Biochemist: The target is a DUF4139 domain-containing protein from an unclassified Chryseobacterium, possibly just one domain of it. The binder is a nanobody, numbered sequentially rather than by an antibody scheme.

Target: MNDKANEKFFSSYQEKTFTYDLIIHNNKKEVITIDIKDQIPLSKDESIKIELLQSDNADVDKEKGFLSWNVKISPSETKKFRVSYKVRYPKDFSLSNLK

Starting nanobody: QVQLVESGGGLVQAGGSLRLSCAASGSILRINAMGWYRQAPGKQRELVAAIIGGGIRLYADSVKGRFTISRDNAKNTVYLQMNSLKPGDTAVYYCNLLGWGGSSVRSYWGQGTQVTVSS

In silico complex, binder last:
Amino acid sequence: MNDKANEKFFSSYQEKTFTYDLIIHNNKKEVITIDIKDQIPLSKDESIKIELLQSDNADVDKEKGFLSWNVKISPSETKKFRVSYKVRYPKDFSLSNLK
Amino acid sequence: QVQLVESGGGLVQAGGSLRLSCAASGSILRINAMGWYRQAPGKQRELVAAIIGGGIRLYADSVKGRFTISRDNAKNTVYLQMNSLKPGDTAVYYCNLLGWGGSSVRSYWGQGTQVTVSS
């Protein structure tokens, strides 16, 4: 267990974790090879920090926030790639996600 | 190669409204974040509102409920709707864009637009 996340006093900051899945199903009768690309938020503001928590073996470019996978998917196979990142921001800010 | 042009500032009485616009022009960009900062005389520039990533919105609590940030992707423009303005909102407002058109992520700033809220 990460005691830092559970007992740290964050009087100046708060955190929110965003998690989503990229789901791909092969409807063809043959193996397919695909490139999957995604991007996470970046910040050059010192009061906002982004930490990538999970990317399921993506190639990660941390400077550009790019994630990529080159994967083979068998006929009728479904593959799932989970992306999770944490946003740390000041306590006097409010954060929402509009999709 | 990227230019940010703010507009919509001015003088308004307390309780009034203004809508700031920031249009990005130049080379095609992958935009990671767009937002608004403000700087009052003698103070450090501070974040007011931002859209980061795929649509995560951040607001300073001092403006939440009064200010609304929005984005028009077709025009590469970000807006700040400012309602119920208070004298404490007086500042130069700067547009900021975090994106890239080359090998690295870059931060771009507009020239600023003055907002003055009178009592």

Where is the site?

Structural biologist: It spans target strands bearing Phe18, Phe66, Tyr85, Tyr89 and residues 93 to 97, plus loops including residues 40 to 45, Glu63 and Lys64. Every structure and binding change here is a computational prediction, not an observation.

Biochemist: The starting design is our current lead. What does Ile56Leu/Arg57Thr do in CDR2?

Structural biologist: Ile56 rests against target Phe18, Tyr85, Leu95 and Asn97. Arg57 pairs backbones with target Ser96 and touches target Leu98. Predicted affinity holds about level, so the lead stays. Thr57 adds a hydrogen bond to Ser96 and binder Leu58 reaches target Phe93, but Leu56 loses Leu95. These changes may cancel.

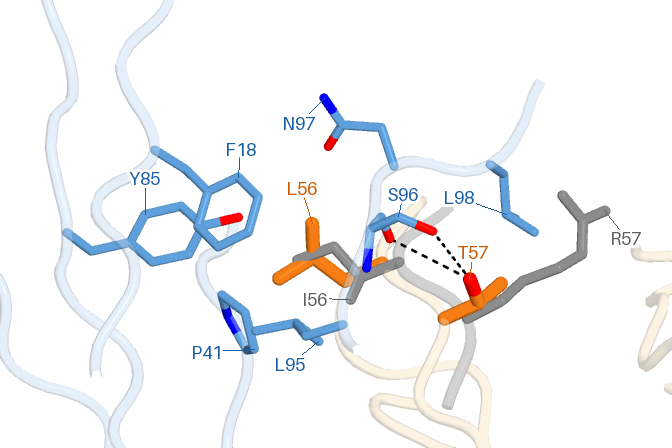
Ile56Leu/Arg57Thr near target Phe18, Leu95 and Ser96, with old side chains gray, new ones orange and target residues blue. Dashes in these pictures mark polar contacts in a single prediction; some don't hold up in repeat predictions, and the text doesn't count them.

Biochemist: What about Trp100Tyr/Ser107His in CDR3?

Structural biologist: Trp100 lies against target Lys64 and Phe66, while Ser107 grazes target Lys44. Predicted affinity falls sharply, and no reliable binding arrangement emerges. Losing tryptophan's broad ring is a plausible cause, but neither replacement is isolated.

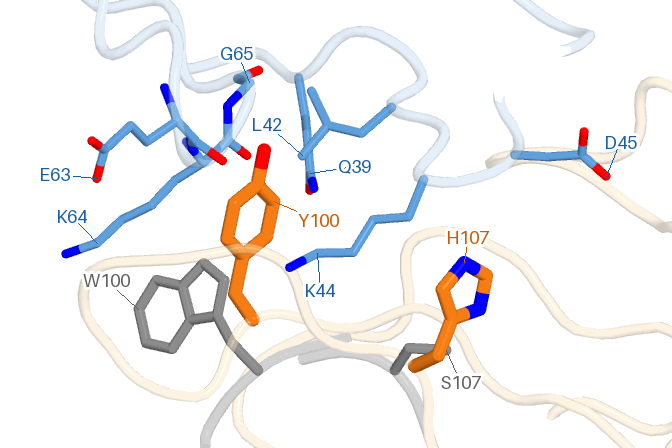
Trp100Tyr/Ser107His laid onto the earlier pose, near target Lys44 and Lys64.

Biochemist: And Gly101Val?

Structural biologist: This CDR3 glycine makes no lasting contact with the target. Even so, predicted affinity falls steeply and the model cannot place the binder with confidence. Contacts don't explain that; perhaps the loop needs a backbone shape that glycine allows and valine resists.

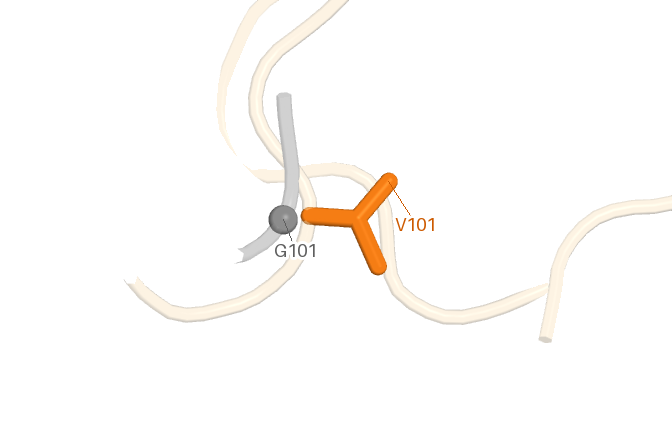
Gly101Val laid onto the earlier pose, with no target residue close enough to draw.

Biochemist: How does Ile56Leu/Leu58Thr fare?

Structural biologist: Ile56 has the contacts I described, and its CDR2 neighbor Leu58 nestles against target Ile48, Tyr89 and Leu95. There is a large fall in predicted affinity, with no dependable pose. Leu56 was tolerated in the first variant, so suspicion rests on threonine, shorter and more polar than leucine, facing that hydrophobic patch.

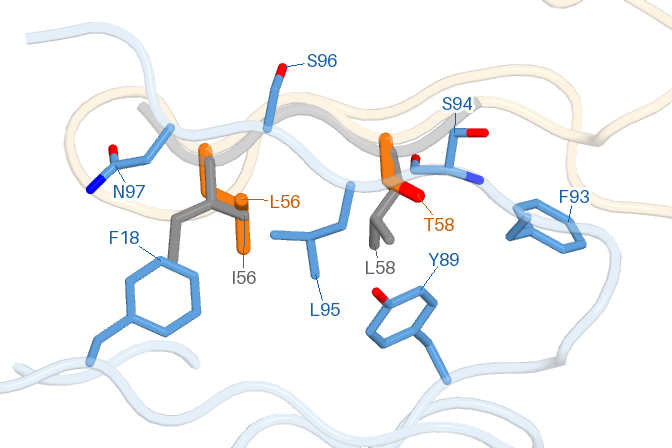
Ile56Leu/Leu58Thr laid onto the earlier pose, near target Phe18, Tyr89 and Leu95.

Biochemist: What happens with Gly55Val?

Structural biologist: Gly55, in CDR2, only brushes target Ser96, Asn97 and Leu98. Predicted affinity falls, and the lead is unchanged. Val55 gains a backbone hydrogen bond with target Leu98, binder Arg30 bonds to target Gln39, and binder Ile52 shifts from target Pro41 to Ile48. That rearrangement may cost more than the new bonds return.

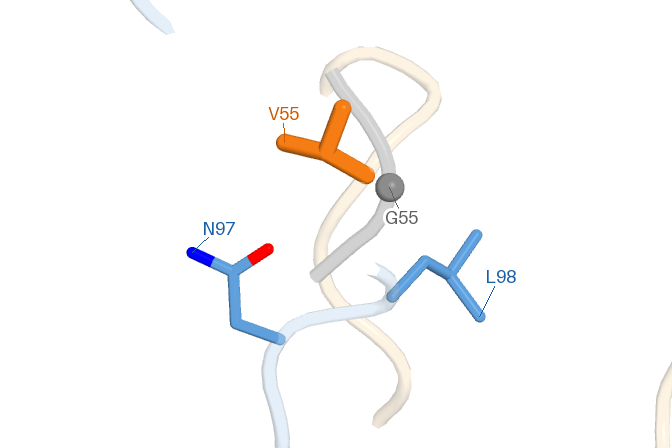
Gly55Val beside target Asn97 and Leu98.

Biochemist: And Gly53Thr, in the same loop?

Structural biologist: Gly53 makes glancing contact with target Pro41. With threonine, predicted affinity falls a long way and the pose becomes uncertain. A branched side chain may crowd the target loop or strain CDR2.

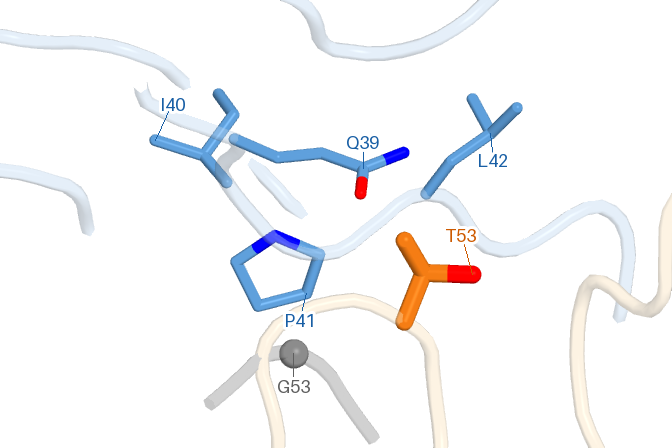
Gly53Thr near target Gln39, Ile40, Pro41 and Leu42.

Biochemist: What comes of Ile52Leu/Arg57Thr?

Structural biologist: Ile52, in CDR2, sits against target Pro41, and Arg57 meets target Ser96 and Leu98. Predicted affinity rises, making this variant the current lead. Leu52 hardly reaches Pro41, Thr57 again adds its hydrogen bond to Ser96, and binder Leu58 again gains target Phe93. Threonine's hydroxyl and strand-friendly shape plausibly suit this spot, but the credit belongs to the pair.

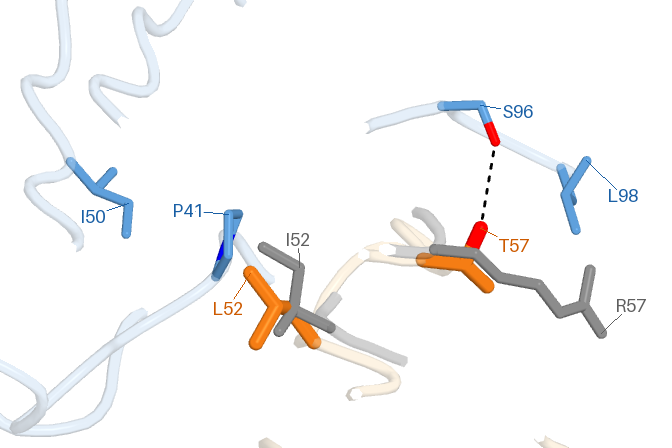
Ile52Leu/Arg57Thr near target Pro41, Ser96 and Leu98.

Biochemist: On that background, what does Asn32Asp/Gly102Arg do?

Structural biologist: Asn32, in CDR1, hydrogen-bonds to the backbone of target Ile40 and Leu42 and lies against Pro41 and Leu42. Gly102, in CDR3, skims target Lys64. Predicted affinity is essentially unchanged, so neither is kept. Arg102 forms a salt bridge with target Glu63, while Asp32 loses the asparagine's bonds and nearby contacts reshuffle. Gains may simply offset losses.

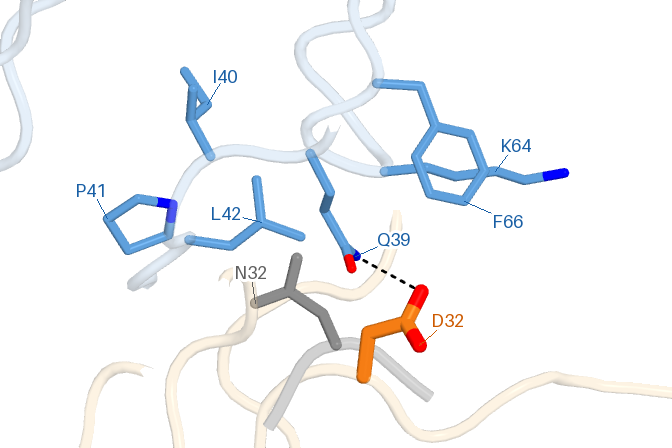
Asn32Asp near target Ile40, Pro41 and Leu42.

Biochemist: And Leu58Ser alone?

Structural biologist: Binder Leu58 now touches target Ile48, Tyr89, Phe93 and Leu95. Predicted affinity falls drastically, leaving no trustworthy pose. This single replacement shows that the position matters, probably because a small polar serine leaves the hydrophobic patch unfilled.

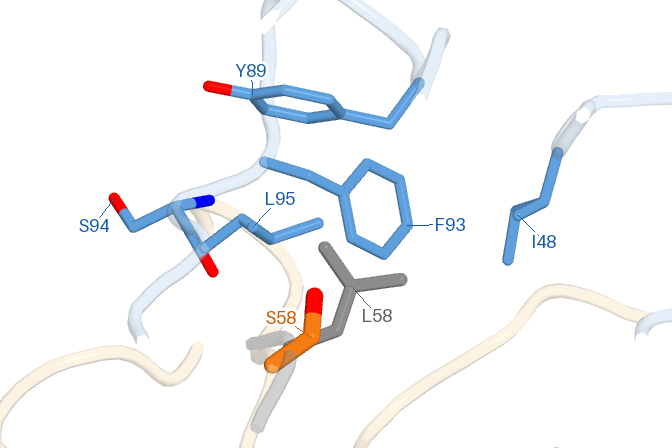
Leu58Ser laid onto the earlier pose, near target Ile48, Tyr89, Phe93 and Leu95.

Biochemist: What about Ile56Leu by itself?

Structural biologist: In the current lead, Ile56 contacts target Phe18, Tyr85 and Leu95. The replacement brings a rise in predicted affinity and is carried forward. Leu56 keeps Phe18 and Leu95 and trades Tyr85 for Asn97. Branching farther from the backbone may fit better here; in the first variant, with Ile52 present, Leu56 missed Leu95.

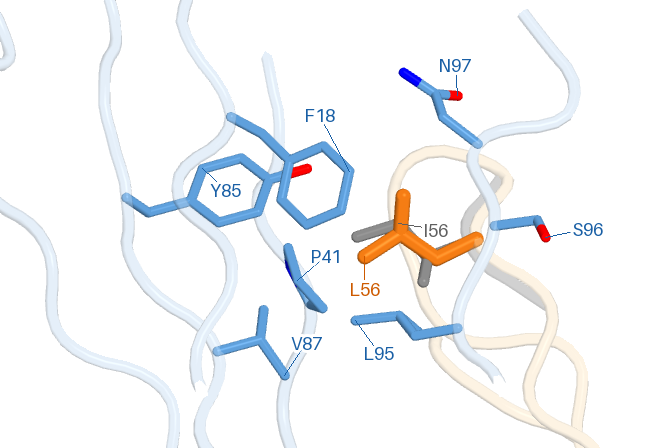
Ile56Leu near target Phe18, Tyr85, Leu95 and Asn97.

Biochemist: How does Gly55Val behave in this lead?

Structural biologist: Here Gly55 already shares a backbone hydrogen bond with target Leu98. Predicted affinity rises, and Val55 joins the current lead. The bond persists, binder Leu56 gains target Pro41, and binder Val105 loses target Leu42. The same replacement hurt earlier, so its value depends on its neighbors. Valine may now steady a loop that is already suitably placed.

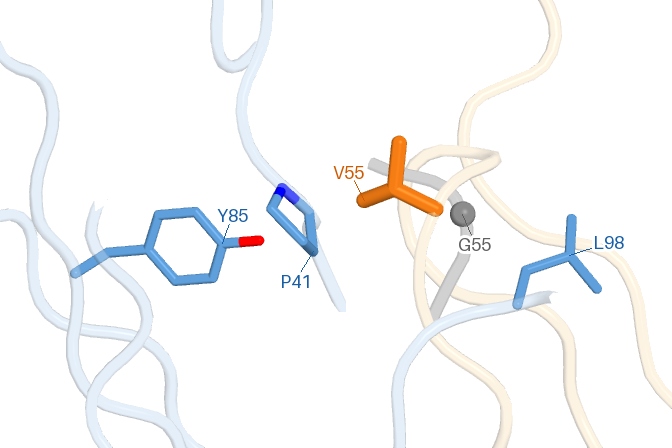
Gly55Val near target Pro41, Tyr85 and Leu98.

Biochemist: What about Leu58Glu/Leu98Ile?

Structural biologist: Binder Leu58 covers the hydrophobic patch, and the binder's own Leu98, in CDR3, lies along target Leu42, Ser43 and Lys44. Predicted affinity falls heavily, without a convincing pose. Burying a charge in that patch is probably costly, though the isoleucine could contribute too.

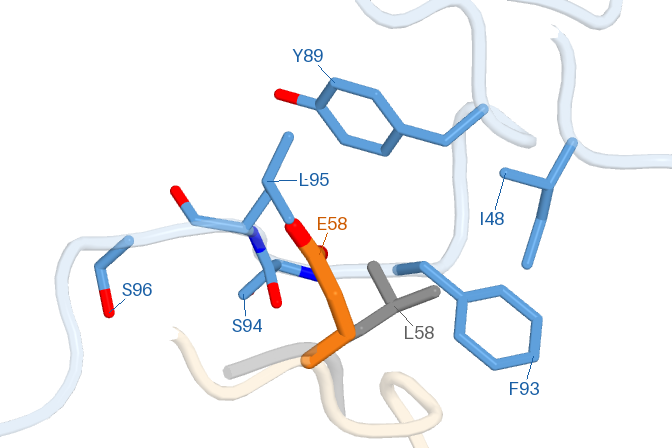
Leu58Glu laid onto the earlier pose, near target Ile48, Tyr89, Phe93 and Leu95.

Biochemist: And Arg30Phe/Leu98Pro?

Structural biologist: Arg30, in CDR1, now scarcely touches target Phe66, and binder Leu98 lies along target residues 42 to 44. The fall in predicted affinity is large. Phe30 settles against target Lys64 and Phe66, while binder Trp100 loses both. Pro98 has only a backbone bond to target Lys44, and framework Arg45 and Glu46 reach target Lys8, suggesting a shifted binder. Proline may distort CDR3, or phenylalanine may displace the tryptophan.

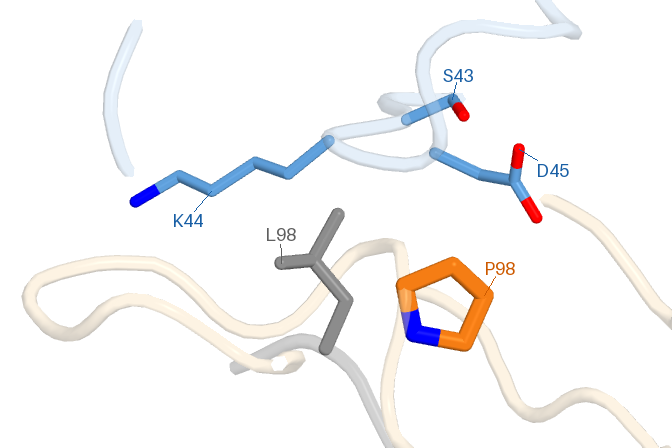
Leu98Pro near target Ser43, Lys44 and Asp45, with the old binder laid onto the new pose.

Biochemist: What does Tyr59Leu do?

Structural biologist: Tyr59, in CDR2, pairs backbones with target Ser94. Predicted affinity barely moves, and tyrosine stays. Leu59 keeps that bond, which probably explains the tolerance. Elsewhere, binder Lys64 gains a hydrogen bond to Ser94, while Thr57 loses its extra bond to target Ser96 and its contact with target Leu98.

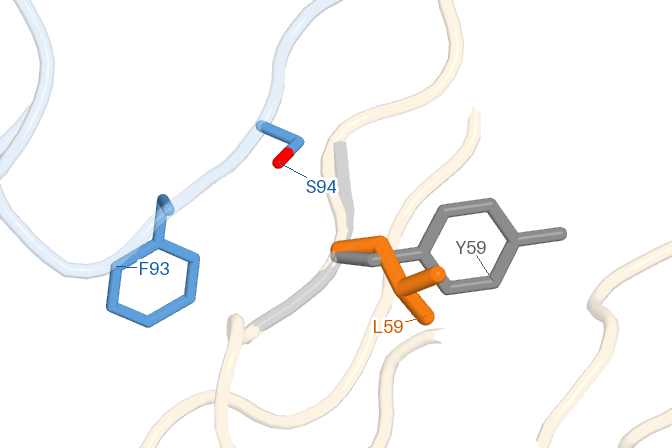
Tyr59Leu beside target Phe93 and Ser94.

Biochemist: And Val55Trp?

Structural biologist: Val55 holds the backbone bond to target Leu98. Predicted affinity falls, so valine remains. Trp55 keeps the bond and adds contacts with target Tyr85 and Asn97, so lost contacts are not the explanation. The bulky ring may strain the loop.

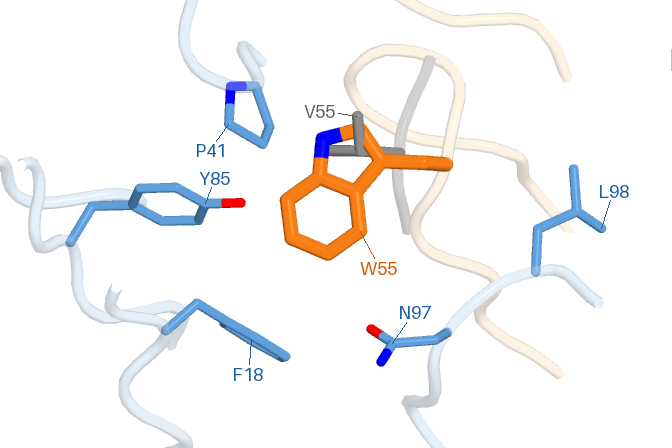
Val55Trp near target Tyr85, Asn97 and Leu98.

Biochemist: How about Thr57Ser/Leu58Gly?

Structural biologist: Thr57 bonds to target Ser96 and touches target Leu98, while binder Leu58 fills the hydrophobic patch. Predicted affinity falls severely, and the binder finds no settled position. Removing the leucine side chain is the likelier cause, given Leu58Ser, but Ser57's share is unknown.

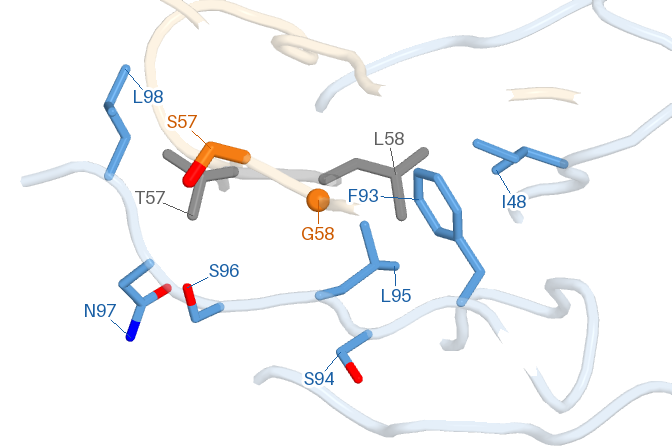
Thr57Ser/Leu58Gly laid onto the earlier pose, near target Phe93, Leu95 and Ser96.

Biochemist: And Ser107Gln?

Structural biologist: Ser107, in CDR3, only grazes target Lys44. Predicted affinity stays much the same, as does the lead. Gln107 makes equally faint contact, suggesting a position at the interface's fringe.

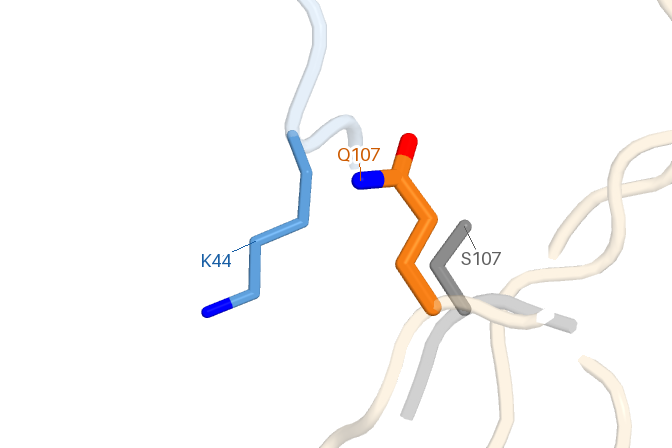
Ser107Gln beside target Lys44.

Biochemist: Which design is best overall?

Structural biologist: The one carrying Ile52Leu/Gly55Val/Ile56Leu/Arg57Thr, all in CDR2. Its predicted affinity is far above the start's, and its interface is modelled with confidence.

Final nanobody: QVQLVESGGGLVQAGGSLRLSCAASGSILRINAMGWYRQAPGKQRELVAAILGGVLTLYADSVKGRFTISRDNAKNTVYLQMNSLKPGDTAVYYCNLLGWGGSSVRSYWGQGTQVTVSS

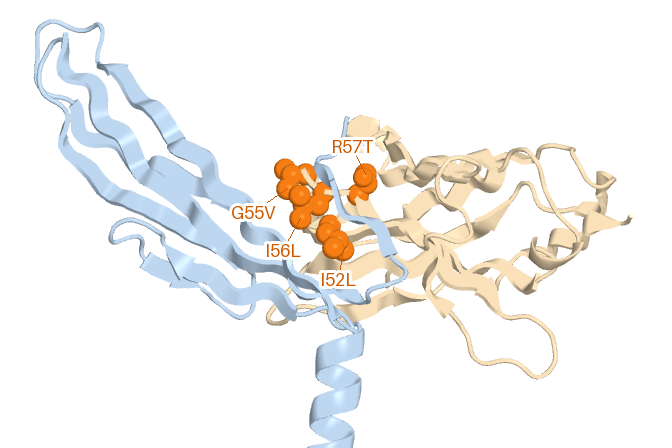
The whole final complex, with the target pale blue, the binder pale orange and side chains that differ from the start as orange spheres.

Biochemist: So what does this target want from a binder?

Structural biologist: The predictions favor a strand-like stretch alongside the target's, with binder residues 55, 57, 59 and 61 pairing backbones with target Leu98, Ser96, Ser94 and Asp92. Binder 58 wants a hydrophobic side chain like leucine against target Ile48, Tyr89, Phe93 and Leu95; every variant with a small, polar or charged residue there fares far worse. Leucine at 56 suits target Phe18 and Leu95. Threonine at 57, favored together with Leu52, offers Ser96 a hydrogen bond. Valine at 55 helps with those neighbors in place, whereas tryptophan does not.

Beyond CDR2, the favored design keeps binder Asn32 bonding to the target's backbone at Ile40 and Leu42, framework Tyr37 bonding to target Asp45, binder Leu98 along target residues 42 to 44, and Trp100 against target Lys64 and Phe66, though none is tested alone. Binder positions 59 and 107 tolerate the replacements tried. The predictions argue against branched side chains in place of binder Gly53 and Gly101, and against assuming that extra contacts mean tighter binding.